Variants of a nanobody against an ATP-cone domain-containing protein

The target was an ATP-cone domain-containing protein, modelled with this sequence: MVKFMARQGGLIDFDVNQIIQSIMAAQEAVEMSSFDQALQIAMIVQGKYLHQLVVTPHEIDEEVEDLLMELNPKVARAYITRRVTKLVTQDLQNAAGNQ

The starting nanobody, numbered sequentially along its chain, was: EVQLVESGGGVVQPGGSLRLSCAASGFTIHSDQIYWYRQAAGIERELIASILADGTTYYVDSVKGRFTISRDNSENTMYLQMNSLRAEDTGLYYCAKLDESRRGGRIRSPRSLYVWGQGTLVTVSS

Predicted structure:
Amino acid sequence: MVKFMARQGGLIDFDVNQIIQSIMAAQEAVEMSSFDQALQIAMIVQGKYLHQLVVTPHEIDEEVEDLLMELNPKVARAYITRRVTKLVTQDLQNAAGNQ
Amino acid sequence: EVQLVESGGGVVQPGGSLRLSCAASGFTIHSDQIYWYRQAAGIERELIASILADGTTYYVDSVKGRFTISRDNSENTMYLQMNSLRAEDTGLYYCAKLDESRRGGRIRSPRSLYVWGQGTLVTVSS
């Protein structure tokens, strides 16, 4: 069952491990690694969308950011920064490759 | 209407085993995502394990390999088998599910998102 919608209109499989890894990357960027907290947040997000066939990356990121802002604002800011940087990098690569 | 009732707590020596139960009413346990939390004195409740609707399980590092979640759909009950218990496992153990009214809203506090059981006390001491 497809659980994600990519920003360019494509769909990818939902994988809670990807959420865990994204949170841990943000934690590592500020030297505050905690698998247990990353797991907690990912499990809440997974459970929240249990009955929803398709979720968007935007929906996932908003929930993760809200939980992180409540639990650890420094990690939340790192998460947001990494997400925006990834989007800008992808746009630059796409523009270069489409020439 | 949704209720969760934990049982099976008690006093056990280090290295011992206990099996906790989480009896559910008002929903079907195997069609939802269920969580185990524990609370030691002076500490906030901590997630220790979860079982997804499809049966996939997740554990925090401190309990991996020692604790196992299972479900009995005919009894509408989830279990937590705890082996190789340690003194640091002492605490109140809660089962929980997300409150259906909270699934569509913005998340403000993790603890306020759940329907909780009353907790069952596990004491590991020699």

Nothing was measured in the laboratory; all structures and effects on binding are computed predictions.

The first variant combined L98Y and R103Y in CDR3, and its predicted affinity was far lower than that of the starting template. L98 had rested against target G47 and K48, while R103 had hydrogen-bonded to the backbone of G47 and touched K48 and H51. The variant could not be placed reliably on the target. Two rings may have crowded this patch, but neither edit could be blamed alone.

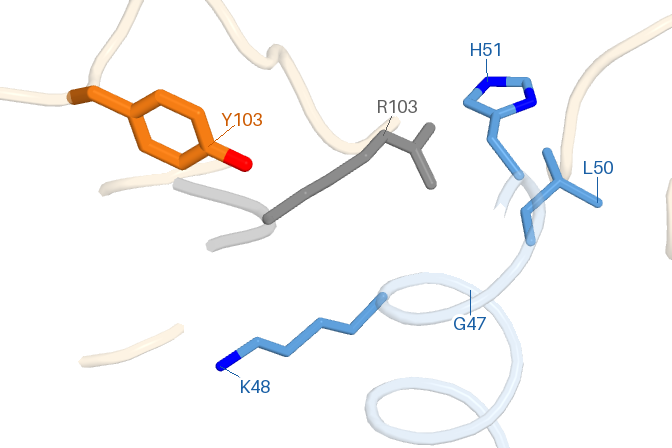
R103Y is overlaid on the template's pose near target G47, K48, L50 and H51, with the old side chain gray, the new one orange and target residues blue. These views use one predicted model apiece and draw its polar contacts as dashes; a bond that most other predictions lack is treated as absent in the text.

R106Y, also in CDR3, lowered predicted affinity sharply. The arginine had formed a salt bridge with target D66, and with tyrosine no dependable binding mode emerged. A neutral ring cannot supply the positive half of an ion pair, which probably accounted for the loss.

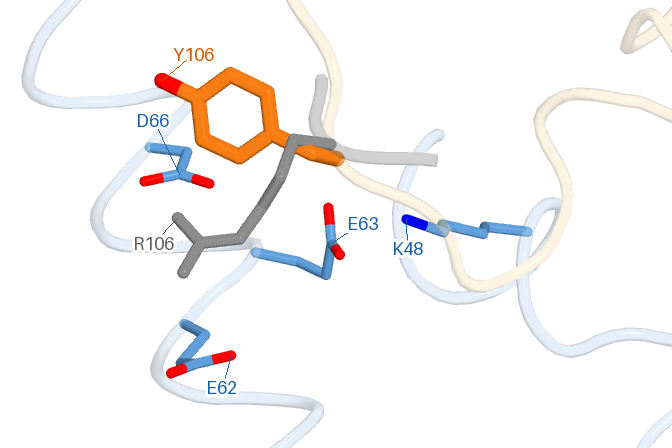
R106Y is overlaid on the template's pose beside target K48, E62, E63 and D66.

The CDR1 edit I34M gave higher predicted affinity, and this variant became the template. Neither isoleucine nor methionine kept a steady contact with the target, but binder Y114 now lay against target I44. The effect was presumably indirect, perhaps a change in the nanobody's internal packing that shifted its loops.

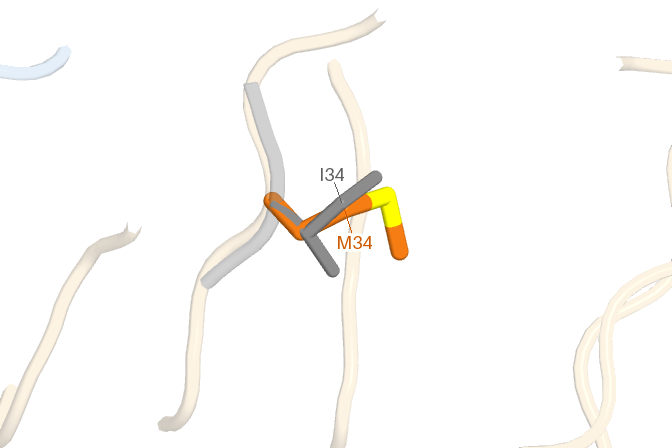
I34M is shown with no target residue close enough to draw.

With R103P in CDR3, predicted affinity was lower. In the template, R103 had hydrogen-bonded to the backbone of target G47, leaned on target K48 and bonded to it through its own backbone. Proline kept none of these contacts. Its ring restricts the main chain and removes the amide hydrogen, either of which may have disturbed the loop.

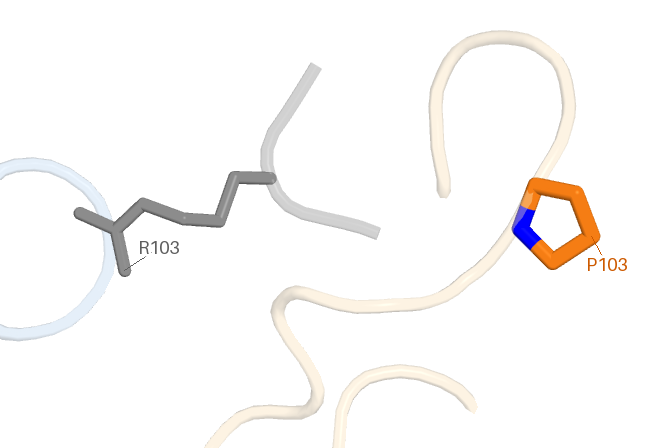
R103P is shown with the earlier binder overlaid on the new pose.

S109H, further along CDR3, left predicted affinity about the same and was not kept. Serine had only grazed target E70, and histidine did likewise, so the larger side chain found no new interaction.

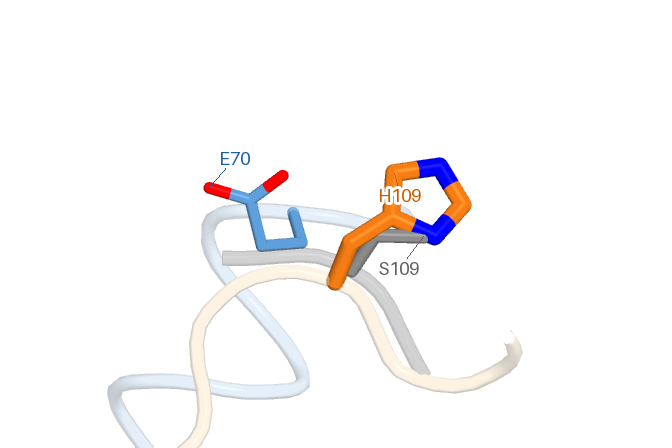
S109H is shown beside target E70.

Predicted affinity fell steeply with the CDR1 edit D32L. The aspartate had made only glancing contact with target L50, yet the leucine variant had no convincing placement. The contacts did not explain so large a loss; D32 may have helped to shape its own loop.

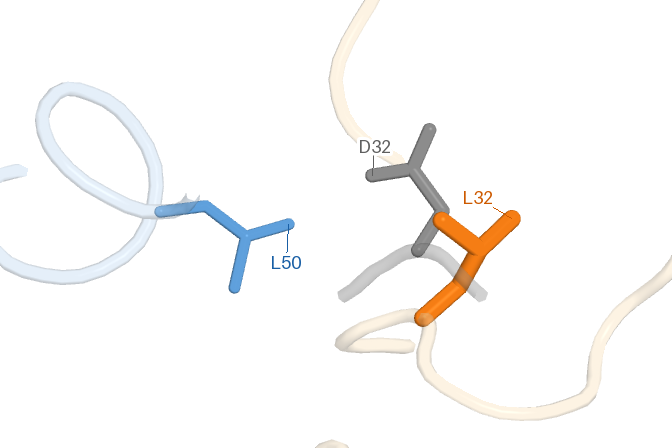
D32L is shown beside target L50.

At the next position, Q33F made predicted affinity far lower. The glutamine had hydrogen-bonded to the backbone of target M43 and G47, one helical turn apart, and no reliable complex was obtained with phenylalanine. The ring cannot form those bonds and was probably too bulky to sit so close to the helix.

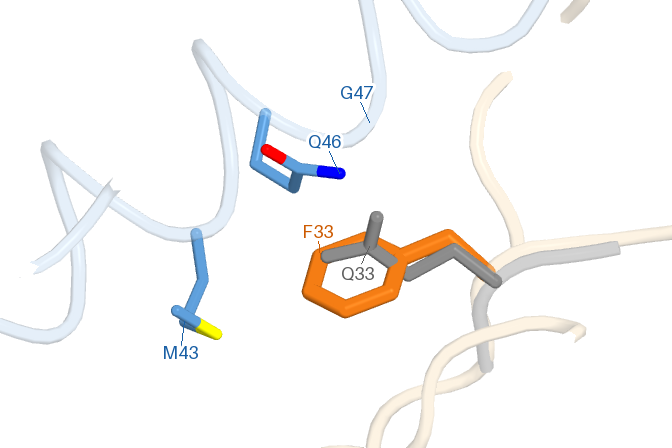
Q33F is overlaid on the template's pose near target M43, Q46 and G47.

A variant pairing D32R in CDR1 with E100L in CDR3 had much lower predicted affinity. D32 and E100 had merely brushed target L50 and H51, respectively, so their contacts did not account for the variant's uncertain placement. The result fitted a structural role for D32, although E100L could also have contributed.

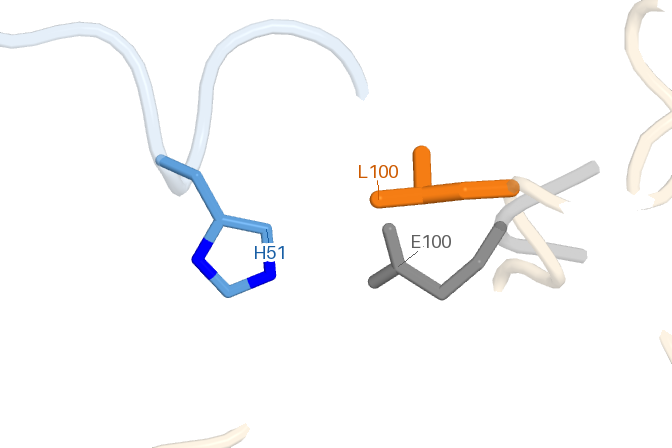
E100L is overlaid on the template's pose beside target H51.

Y114F, near the end of CDR3, raised predicted affinity and was carried into the template. Both rings lay against target I44, and removing the hydroxyl plausibly made a better match for that nonpolar side chain. Elsewhere, binder framework residue Y37 gained a hydrogen bond to target Q40, while binder Q33 lost its packing against target Q46. Some of the benefit may therefore have come from a small resettling of the interface.

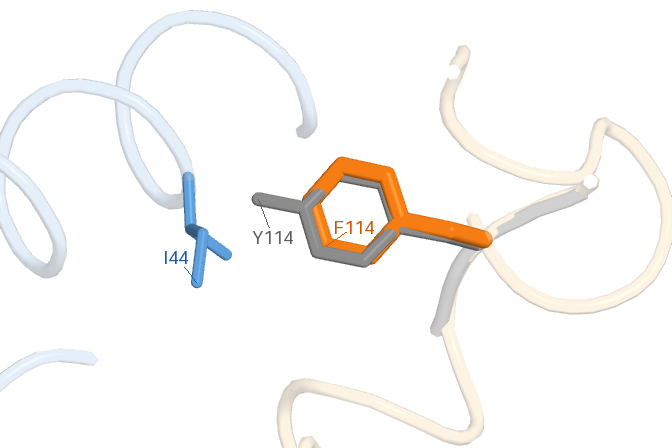
Y114F is shown beside target I44.

Together, the CDR3 edits L98E and R108V gave far lower predicted affinity. L98 had covered target G47 and K48, whereas R108 had scarcely reached target E70. The variant adopted no trustworthy pose. Burying a carboxylate against the helix could have been costly even with a lysine nearby, but the two edits were not separated.

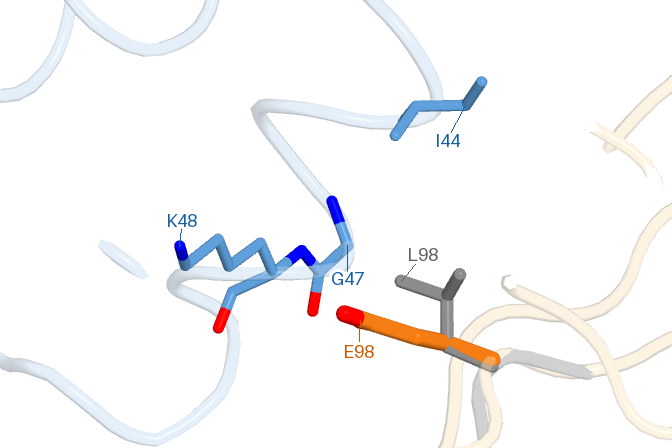
L98E is overlaid on the template's pose near target I44, G47 and K48.

Q33E in CDR1 was next combined with Y58H in CDR2, and predicted affinity dropped greatly. Q33 had bonded to the backbone of target M43 and G47, and Y58 had spanned target V16, L39 and M43. The new contacts could not be assigned with confidence. Glutamate lacks glutamine's hydrogen-donating amide, and histidine offers less hydrophobic surface than tyrosine, so either edit could have done harm.

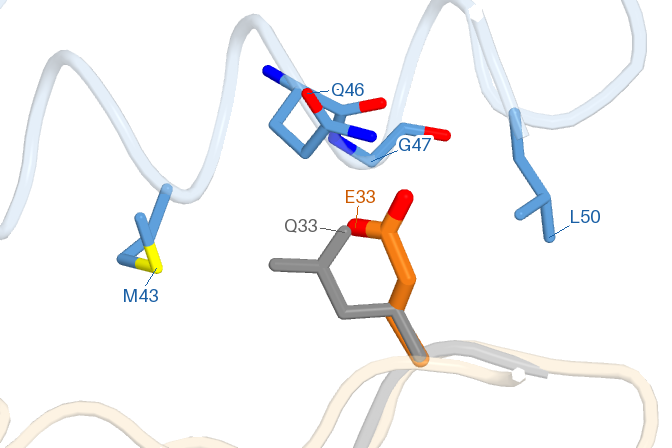
Q33E is overlaid on the template's pose near target M43, Q46, G47 and L50.

The CDR2 edit L52P left predicted affinity far below the template's. Leucine had nestled against target M1 and Q46, and the proline variant could not be positioned with any certainty. Proline probably gave up that reach and may also have distorted the backbone entering the loop.

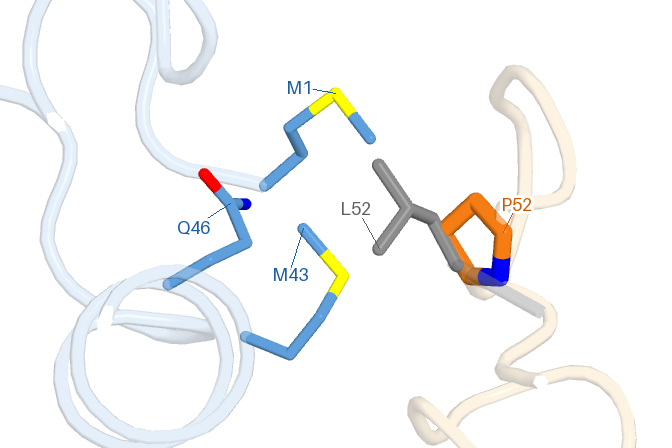
L52P is overlaid on the template's pose near target M1, M43 and Q46.

With A53P in CDR2 and P110I in CDR3, predicted affinity was higher, and both edits joined the template. P53 packed against target L50, which alanine had hardly reached. I110 retained the proline's contacts with target L67 and L71 and added I44 and E70. Binder Y37 also gained packing against target Q40, and binder I107 against target D66. Fuller coverage of nonpolar surface was the likely reason, though the share due to each edit was unknown.

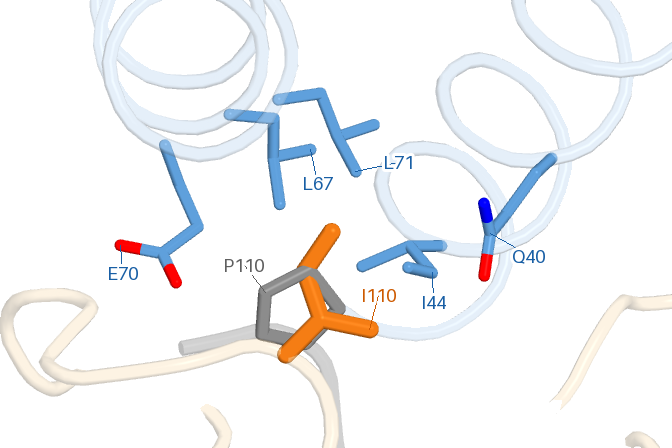
P110I is shown among target Q40, I44, L67, E70 and L71.

S31Y in CDR1 made no appreciable difference to predicted affinity, and the template was retained. Serine had skimmed target L50 and H51. Y31 formed a hydrogen bond to H51 through its own backbone, but binder R103 lost its bond to the backbone of target G47. The gain and loss may have cancelled.

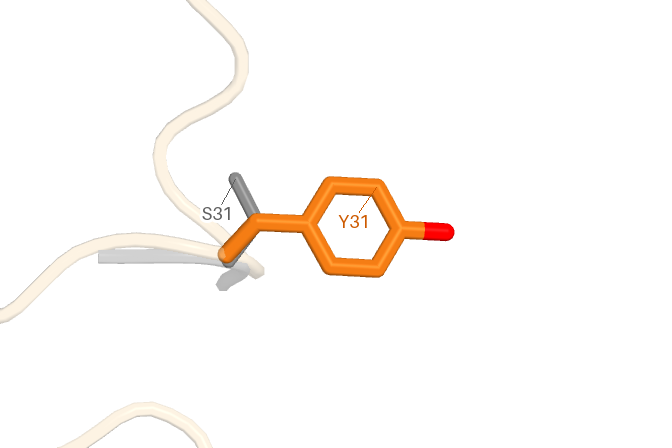
S31Y is shown without any target residues.

The pair Q33E and Y58H, applied to the current template, lowered predicted affinity, though less severely than before. E33 hydrogen-bonded to target Q46 and the backbone of G47, and packed against G47, but the bond to the M43 backbone was gone. H58 touched target M43 without reaching V16 or L39. These losses apparently outweighed a new backbone hydrogen bond from binder S31 to target H51 and new packing of binder L113 against target I44. Again, the two edits could not be judged separately.

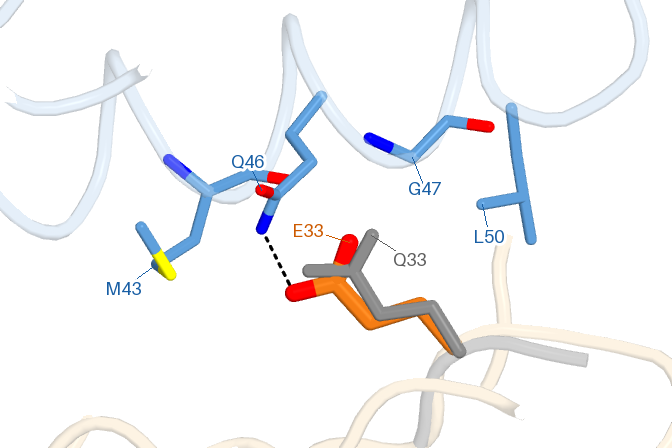
Q33E is shown near target M43, Q46, G47 and L50.

Predicted affinity was essentially unchanged by S31N, which was not carried forward. Like serine, asparagine lay at the fringe of target L50 and H51. Taken with the tyrosine variant, this suggested that the side chain at this CDR1 position mattered little.

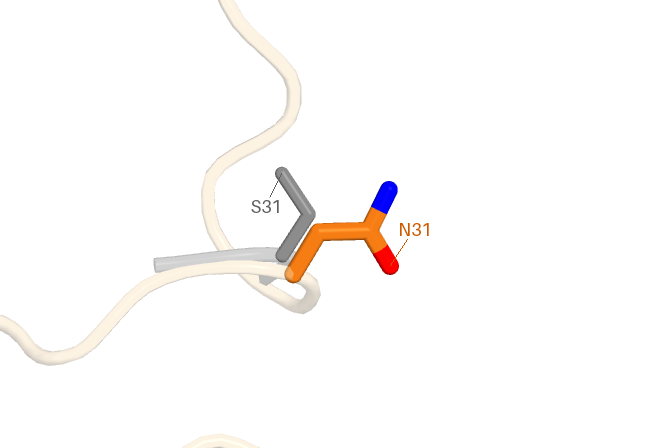
S31N is shown with no target residue within drawing range.

R103L in CDR3 gave about the same predicted affinity as the template, which stayed in place. The arginine's hydrogen bond to the backbone of target G47 gave way to packing against target K48 and a bond to that residue from the leucine's backbone. Binder I107 gained contact with target E70, while binder L98 lost contact with K48. A positive charge thus seemed dispensable at position 103, and the earlier loss with proline more likely reflected its constrained backbone or lack of replacement contacts.

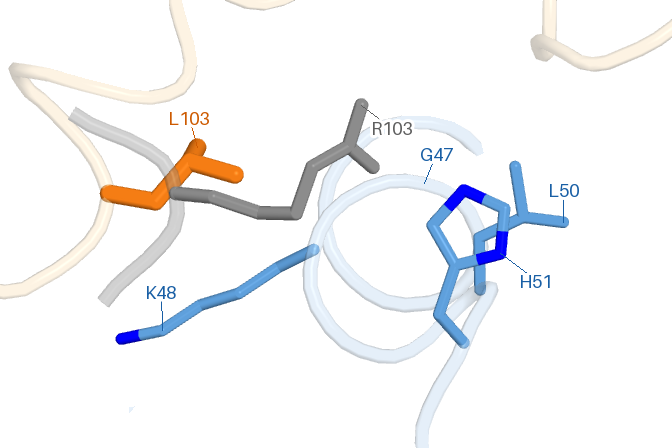
R103L is shown near target G47, K48, L50 and H51.

Combining L98H and R103F in CDR3 left predicted affinity roughly level, and neither edit was kept. H98 lay against target I44 and G47 instead of G47 and K48, while F103 covered K48 and gave up the arginine's bond to G47. Binder I107 and L113 gained contacts with target E70 and I44, respectively, and binder L47 and I110 lost theirs with target M43 and L67. This patch could evidently hold two rings, so the earlier loss with two tyrosines may have reflected their hydroxyls or the larger ring at position 98.

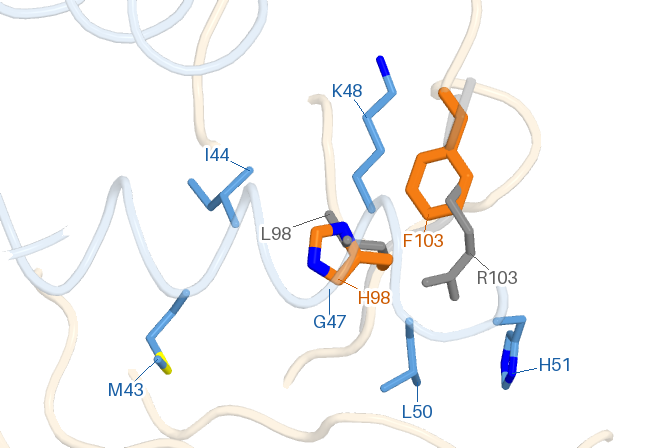
L98H and R103F are shown near target M43, I44, G47, K48, L50 and H51.

The best design overall carried I34M, A53P, P110I and Y114F. Its predicted affinity was far higher than that of the starting nanobody, and its interface was modelled with confidence.

Its sequence was: EVQLVESGGGVVQPGGSLRLSCAASGFTIHSDQMYWYRQAAGIERELIASILPDGTTYYVDSVKGRFTISRDNSENTMYLQMNSLRAEDTGLYYCAKLDESRRGGRIRSIRSLFVWGQGTLVTVSS

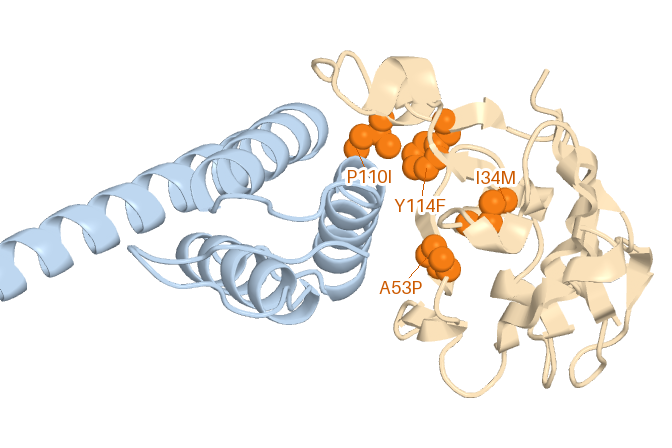
The whole final complex is shown with the target pale blue, the binder pale orange and the side chains changed by I34M, A53P, P110I and Y114F as orange spheres.

The predictions favored a binder that met the target helix bearing M43 and G47 with hydrogen bonds surrounded by close packing. Binder Q33 and Y35 bonded to the backbone of that helix, and Y37 to target Q40. Around them, binder Y58 spread a large ring over target V16, L39 and M43, while binder L47, L52 and L98 laid aliphatic side chains along the helix. On the target's other contacted helix, D66 was best served by the positive charge of binder R106.

Higher predicted affinity came with nonpolar side chains facing the target's nonpolar patches: phenylalanine at binder position 114 against I44 and, as a pair, isoleucine at 110 across I44, L67 and L71 with proline at 53 against L50. Methionine was preferred at 34 despite making no steady contact. Binder positions 31 and 109 tolerated the edits tried, and 103 accepted leucine. The predictions argued against proline at 52 or 103, phenylalanine at 33, tyrosine at 106 and replacing D32, as well as the pairs Q33E with Y58H, L98Y with R103Y, and L98E with R108V.